# Substitutions in a minibinder against a Lentzea OmpR/PhoB-type domain

The target is an OmpR/PhoB-type domain-containing protein from Lentzea.

Target sequence: MREDWVRAPVPHQDLAVRIAMLRARAARYAVPELDASGILRFRARSVVLSPTERALMAELLRRFRGLTSREDLLGRLPTQDGDTSNALHLHIMRLRRRIAPLGLVIKTLWNQGYQLGPASA

Starting binder sequence: DNFFEEEETEENLYWMVHDVLDFFFPHGIYDKEAILKRAKRKAKKKFPKEFEEVWPKVKKIFEKFYKAYQQ

Co-folded model of the target and the binder:
Amino acid sequence: MREDWVRAPVPHQDLAVRIAMLRARAARYAVPELDASGILRFRARSVVLSPTERALMAELLRRFRGLTSREDLLGRLPTQDGDTSNALHLHIMRLRRRIAPLGLVIKTLWNQGYQLGPASA
Amino acid sequence: DNFFEEEETEENLYWMVHDVLDFFFPHGIYDKEAILKRAKRKAKKKFPKEFEEVWPKVKKIFEKFYKAYQQ
């Protein structure tokens, strides 16, 4: 059954645009991979994370491009005396540098947590 | 009375510094002087009555952040 016969596609231009959109969508959905040894991989690059960095990254990846709560990240830190909340801030700073070569960034939402995502275009 | 607003607690100052860095780091800008200039404006805006007490604390947090970042 014809939906709209007056909308015959423009041959080459429409197809190329559709292919580009499908490839952009697939790239948008690419997700970093983290293994048990602490190697983080994204877009054909990799970095090695320390045990603490790995634990935080595993939690951030559970909600890639979404919000990872401060409380969930605090729960992944090793047992430490004193001000665990301030330690998280510093670990986030170390992690930002570590993952930047992969084109990954961490953004913050005030007093709520952090968001891991690609640096984008 | 004063029913406000974000307190100038150490935790809130850490979040303010993160917020400043979020303005620069996604764009690949790491100019310490430009970042500190924006941090100063933000500290004065968020804690206008407390600025003279707060600003040295904010600068100390920035030094902790840069040290951690350089590891």

All structures and binding effects described here are computed predictions, not measurements.

## Asp22Asn/Pro26Gln/Gln71Thr

Predicted binding is greatly reduced relative to the template, the best design so far and here the starting binder. The template's Asp22, in helix 1, forms a salt bridge with target Arg96 and hydrogen bonds to Thr108. Its Pro26 grazes target Lys107, and its terminal Gln71 hydrogen bonds to target Arg94. The candidate cannot be docked reliably, so no single substitution can be blamed.

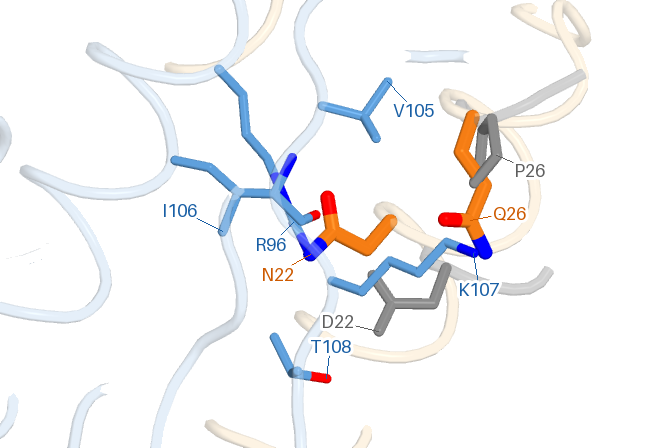
Asp22Asn/Pro26Gln overlaid on the template pose near target Arg96, Lys107 and Thr108, with old side chains gray, new ones orange and target residues blue. Throughout, dashed lines are the polar contacts of just the one model drawn; the description keeps to bonds found in a majority of the models.

## Glu10Trp/His18Tyr/Phe65Met

The calculation strongly disfavors this candidate and finds no dependable pose. Binder Glu10 is peripheral, but His18 nestles among target His89, Ile92, Met93, Thr108 and Tyr114, hydrogen bonding to His89 and Arg96. Tyrosine may be too large there. Methionine also removes the helix 3 ring that rests on target His89, Leu90 and Met93.

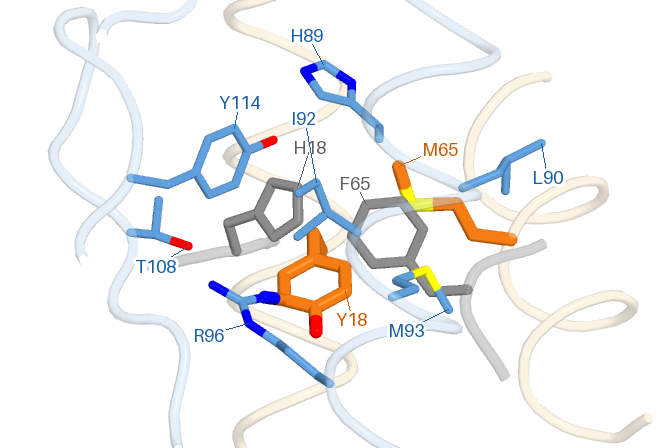
His18Tyr/Phe65Met with target His89, Leu90, Met93, Arg96 and Tyr114.

## Glu11His/Asp22Gln/Phe65Tyr/Tyr69Phe

This candidate underperforms badly in silico, with no trustworthy placement. Binder Glu11 forms a salt bridge with target Arg70 and hydrogen bonds to Ser85 and His89, a network that histidine is unlikely to reproduce. The other substitutions neutralize binder position 22 and alter the helix 3 rings beside target Met93, so several causes are possible.

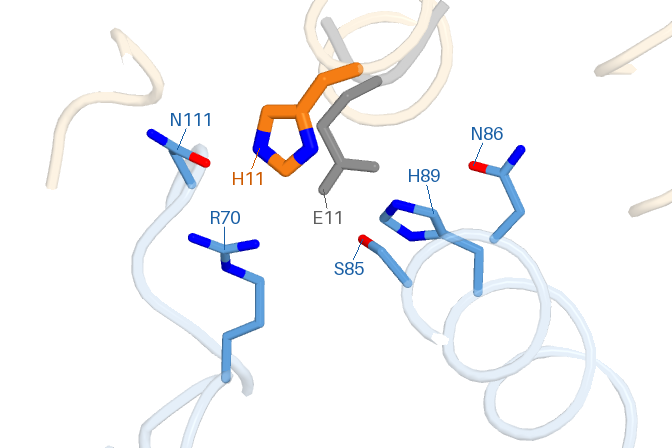
Glu11His overlaid on the template pose near target Arg70, Ser85 and His89.

## Glu10Leu/Tyr14Glu/His18Glu/Phe65Met

Predicted binding is far weaker, and the pose is unresolved. The template's Tyr14, His18 and Phe65 all lie against target His89. Replacing these rings together, partly with carboxylates that are costly to bury, plausibly removes too much of the packing on this target helix.

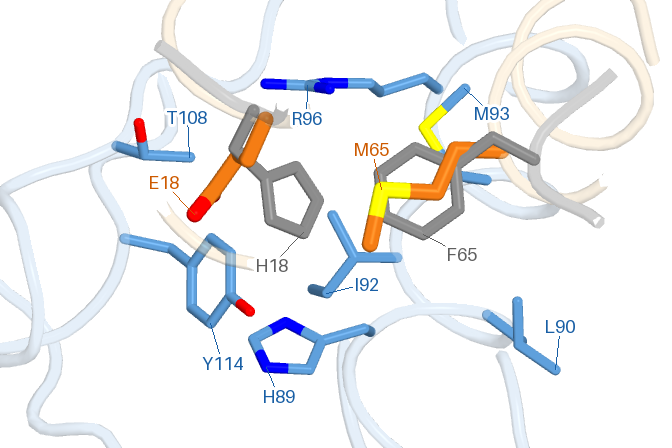
His18Glu/Phe65Met overlaid on the template pose near target His89, Leu90 and Met93.

## Asn12Leu/His18Arg/Leu21Trp

Predicted binding is reduced, and the binder docks differently. Its Arg18 now pairs with target Glu53 but also lies against the like-charged Arg98. Binder positions 12 and 21, formerly on target Trp110 and Met93 respectively, make no lasting contact. The new salt bridge apparently cannot repay the loss of the original packing.

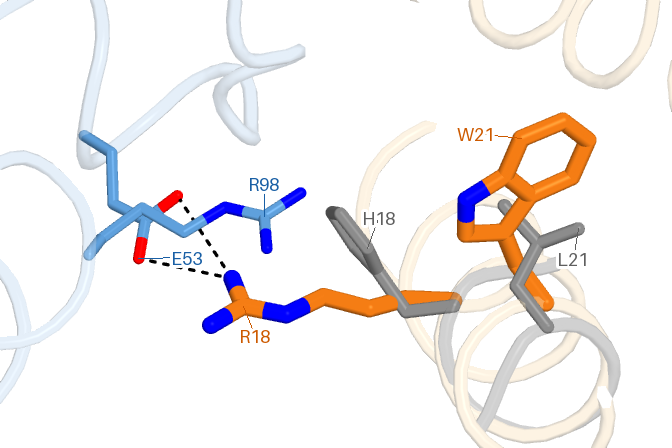
His18Arg/Leu21Trp with target Glu53 and Arg98, the old binder superposed on the new pose.

## Glu11Tyr/Asn12Asp/Gln71Glu

The candidate is heavily disfavored by the calculation and has no credible pose. Tyrosine removes the charge that pairs with target Arg70, while Asp12 brings a charge to a position packed on target Trp110. Binder Glu71 could in principle attract target Arg94, but no rescue is evident.

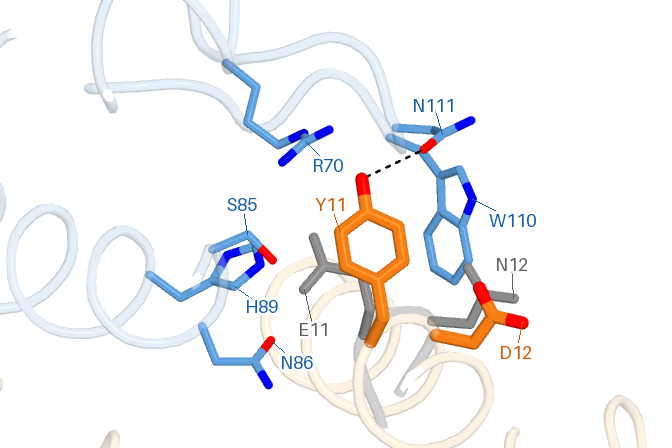
Glu11Tyr/Asn12Asp with target Arg70, Ser85, His89 and Trp110.

## Glu6Asp/His18Tyr/Leu21Ile/Gln71Phe

Predicted binding falls sharply, leaving the placement uncertain. Binder Glu6 has no persistent target contact to lose, but tyrosine again enlarges the enclosed position 18. Isoleucine puts a β-branched residue where the binder's Leu21 meets target Met93, and phenylalanine cannot supply a side-chain hydrogen bond to target Arg94.

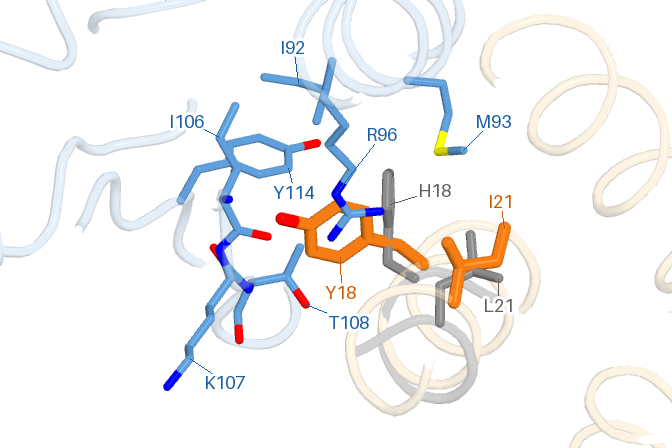
His18Tyr/Leu21Ile overlaid on the template pose near target Ile92, Met93, Arg96 and Tyr114.

## Glu6Asp/Tyr14Trp/Leu21Phe

This candidate underperforms the template in silico. Binder Trp14 keeps the tyrosine's contacts with target Asn86 and His89 and adds Leu90, Phe21 still meets target Met93, and position 6 stays free. However, binder Tyr69 loses its packing on target Arg96. The larger rings may disturb the fit, although the contacts do not clearly explain the decline.

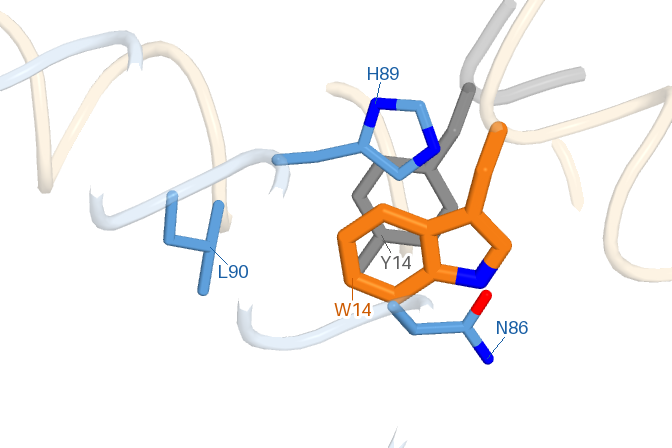
Tyr14Trp with target Asn86, His89 and Leu90.

## Glu11Asp/Tyr14Arg/Ala68Ser/Tyr69Arg

Predicted binding is much weaker, and no reliable complex emerges. Binder Asp11 retains its charge but may be too short to reach target Arg70. Arginine replaces rings at both 14 and 69, the latter beside target Arg96 and Arg97, where repulsion is plausible. Serine makes the contact with target Leu90 more polar.

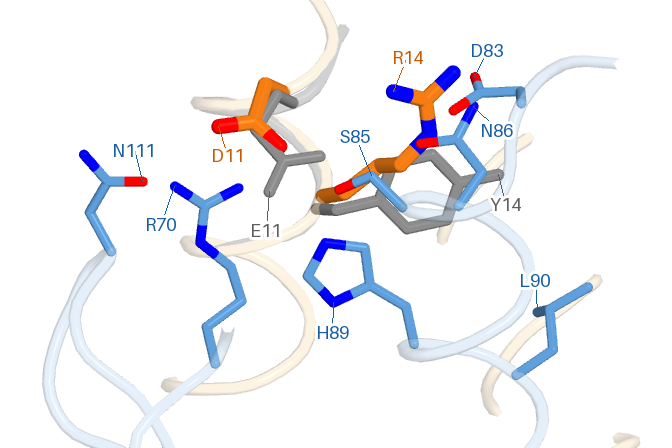
Glu11Asp/Tyr14Arg overlaid on the template pose near target Arg70, Asp83, Asn86 and His89.

## Glu10Asp/Ala68His/Gln71Ser

The calculation ranks this candidate far below the template and cannot settle its pose. Binder Glu10 only brushes target Asn86, so the C-terminal substitutions are likelier causes. Histidine may crowd the space where binder Ala68 meets target Leu90 and Arg94, and serine may fall short of that arginine.

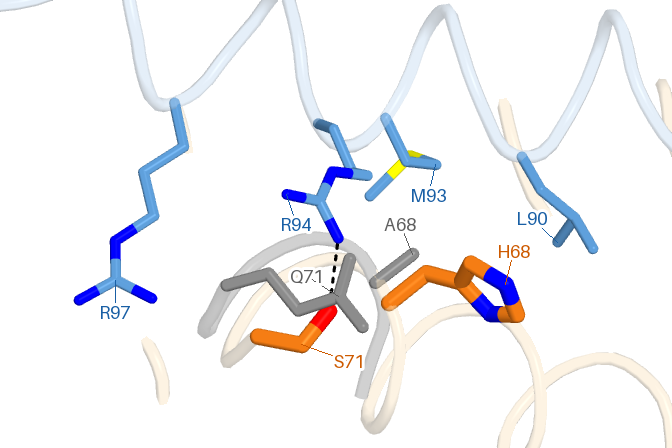
Ala68His/Gln71Ser with target Leu90, Met93, Arg94 and Arg97.

## Glu8Ala/Trp15Thr

Predicted binding drops steeply, with no convincing pose. Binder Glu8 lies in a loop without stable target contact, whereas Trp15 spans target His89, Thr108, Trp110, Asn111, Gly113 and Tyr114. Threonine cannot fill the space of an indole ring, which suggests that this tryptophan anchors helix 1.

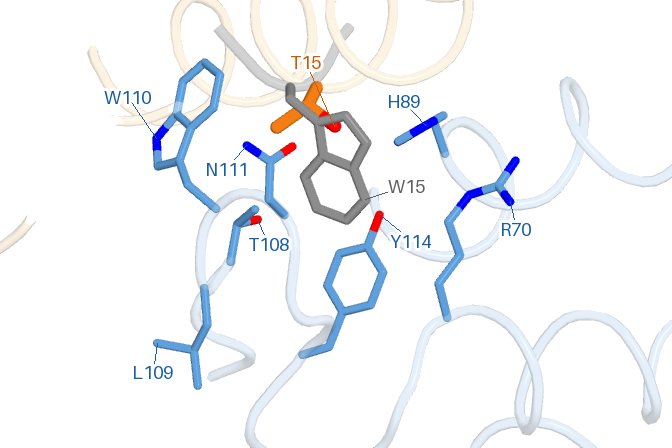
Trp15Thr with target Arg70, His89, Thr108, Trp110 and Tyr114.

## Leu21Phe/Phe65Pro/Gln71Arg

This candidate fares far worse in silico and cannot be placed with confidence. Proline removes the ring against target Leu90 and Met93 and is likely to distort binder helix 3. Binder Arg71 brings positive charge toward target Arg94, while Phe21 adds bulk beside target Met93.

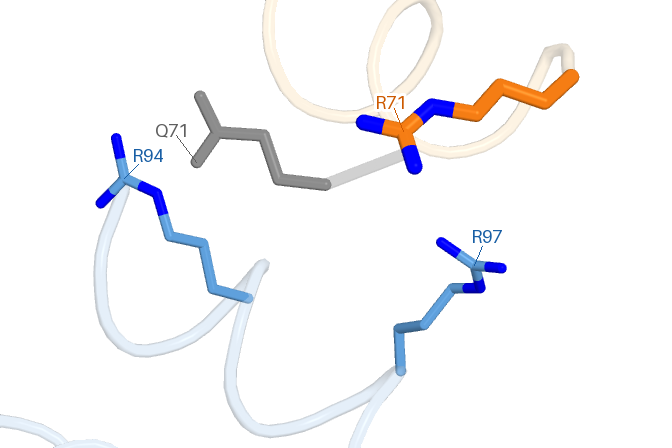
Gln71Arg overlaid on the template pose near target Arg94 and Arg97.

## Leu21Ala/Ala68Val

Predicted binding is severely reduced, and the docking is indeterminate. Alanine shortens the side chain that reaches target Met93, while valine adds branching against target Leu90 and Arg94. Both are hydrophobic, so the problem may be shape: a gap at one site, crowding at the other, or both.

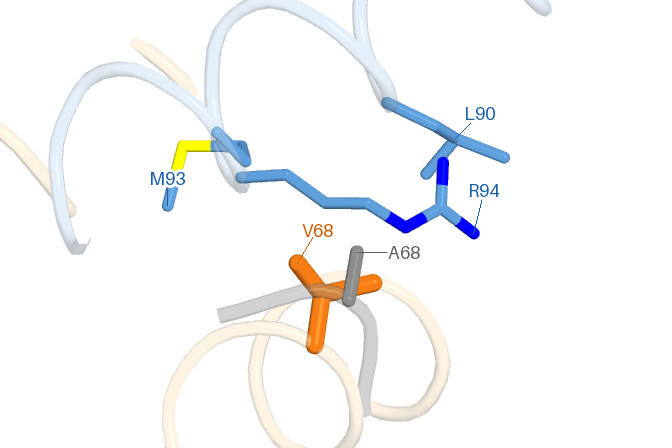
Ala68Val with target Leu90, Met93 and Arg94.

## Asp1Asn/Glu6Met/His18Ala/Lys46Arg

Predicted binding is improved, and this candidate becomes the template. Binder Ala18 gives up the histidine's broad contacts but packs on target Thr108 and makes a backbone hydrogen bond to it. Binder Met6 newly reaches target Trp110, Arg46 in helix 2 preserves the lysine's packing there, and position 1 remains free.

Because designs with tyrosine, glutamate or arginine at 18 all rank lower, a small residue may let helix 1 sit more comfortably. The added hydrophobic contact from Met6 could also contribute.

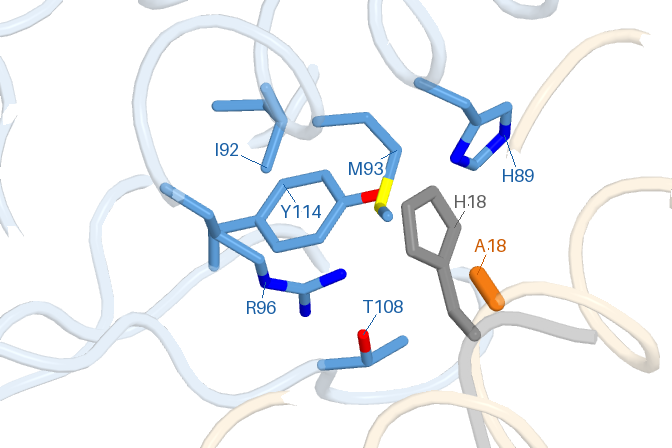
His18Ala with target His89, Met93, Arg96, Thr108 and Tyr114.

## Phe3Pro/Pro26Gln

The calculation favors this candidate, which becomes the template. Binder position 3 is off the interface before and after. Position 26 trades packing on target Val105 for a glancing contact with Lys107, and binder Lys64 gains packing on target Leu90. Meanwhile, binder Ala18 and Asp22 each lose a hydrogen bond to target Thr108, and Leu21 leaves target Met93.

These contacts do not explain the gain. Removing proline from helix 1 may help the fold, although Pro26Gln also appears in the disfavored first candidate.

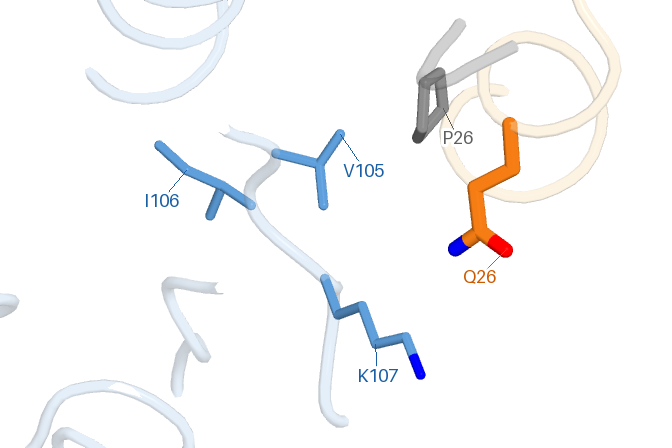
Pro26Gln with target Val105, Ile106 and Lys107.

## Glu11Ile/Lys64Arg/Gln70Met/Gln71Lys

Against the new template, predicted binding is far weaker and the pose is unreliable. Isoleucine cannot preserve binder Glu11's salt bridge with target Arg70, and Lys71 adds positive charge near target Arg94 and Arg98. The other substitutions alter packing on target Leu90 and a marginal contact with Arg97.

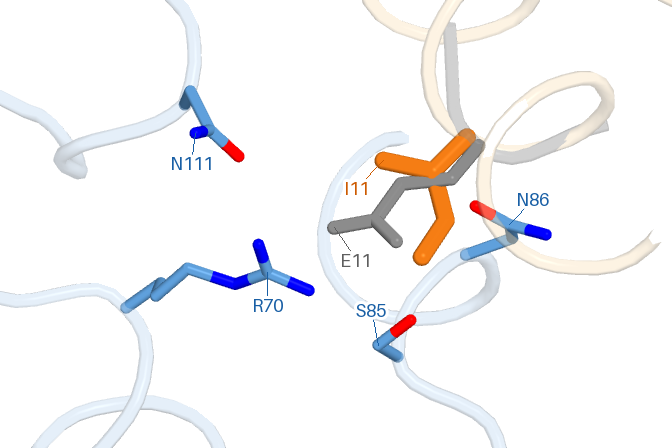
Glu11Ile overlaid on the template pose near target Arg70, Ser85 and Asn86.

## Glu11Lys/Asp22Glu/Tyr69Phe

This candidate underperforms by a wide margin in silico, with no well-defined complex. Charge reversal opposite target Arg70 is the most obvious suspect. The other substitutions are conservative, lengthening the acid that pairs with target Arg96 and removing the hydroxyl from the ring on target Met93 and Arg97.

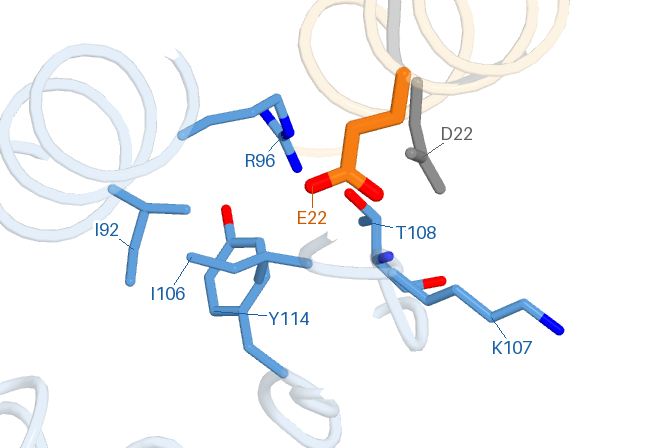
Asp22Glu overlaid on the template pose near target Arg96, Lys107 and Thr108.

## Tyr14Lys/Asp22Ser/Tyr30Trp

Predicted binding is stronger, and the substitutions are retained. Binder Lys14 still packs on target His89, as tyrosine did, but now hydrogen bonds to Asn86 and forms a salt bridge with Asp83. Binder Ser22 exchanges the salt bridge with target Arg96 for a hydrogen bond and packing, leaving Lys107 and Thr108. In a binder loop, Trp30 reaches target Arg97, whereas tyrosine had no steady partner.

The pose shifts: binder Glu11 regains hydrogen bonds to target Ser85 and His89, and Ala18 meets target Met93. Binder Met16, Lys64 and Phe65 lose contact with target Trp110, Leu90 and Met93, respectively. The gain may reflect this overall reseating and cannot be assigned to one substitution.

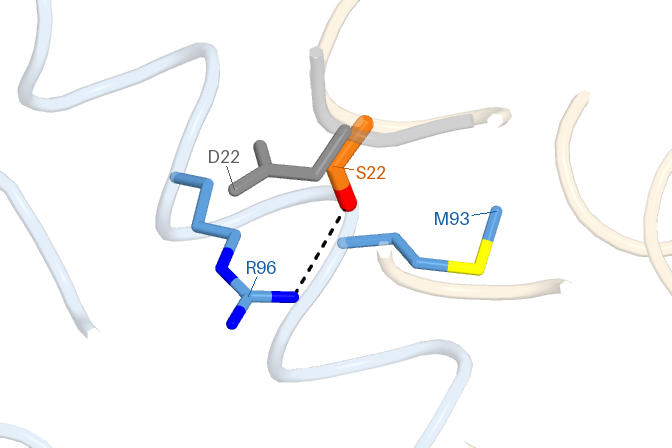
Asp22Ser with target Met93 and Arg96, the old binder superposed on the new pose.

## The resulting design

The last template is the best design overall, with a confidently modelled interface and far stronger predicted binding than the start. It carries Asp1Asn/Phe3Pro/Glu6Met/Tyr14Lys/His18Ala/Asp22Ser/Pro26Gln/Tyr30Trp/Lys46Arg.

Final binder sequence: NNPFEMEETEENLKWMVADVLSFFFQHGIWDKEAILKRAKRKAKKRFPKEFEEVWPKVKKIFEKFYKAYQQ

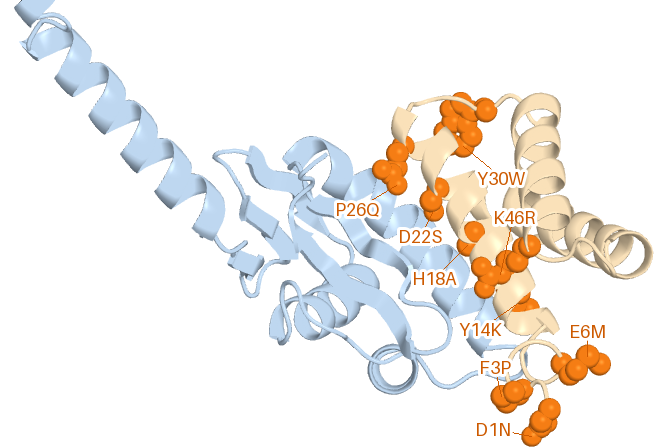
The whole final complex, with the target pale blue, the binder pale orange and side chains that differ from the start shown as orange spheres.

## What the predictions favor

Since substitutions always come in groups, these preferences are inferences. On binder helix 1, the predictions favor glutamate at 11 for target Arg70, Ser85 and His89, and tryptophan at 15 against target His89, Trp110 and Tyr114. Lysine at 14 suits target Asp83 and Asn86, although the candidate with arginine there ranks poorly. Small residues are favored at 18 and 22, with binder Asp19 supplying the salt bridge to target Arg96 in the final pose.

The hydrophobic patch of target Leu90 and Met93 is covered by binder Leu21, Phe25, Phe65, Ala68 and Tyr69. At the edges, binder Trp30 rests on target Arg97 and binder Arg46 on target Trp110.

The predictions argue against replacing binder Glu11, shrinking Trp15, or placing bulk at 18 or 68. They also discourage proline within helix 3 and added positive charge near target Arg94 and Arg97. Every candidate that alters binder Leu21, Phe65, Tyr69 or Gln71 is disfavored by the calculation, so these residues are best retained.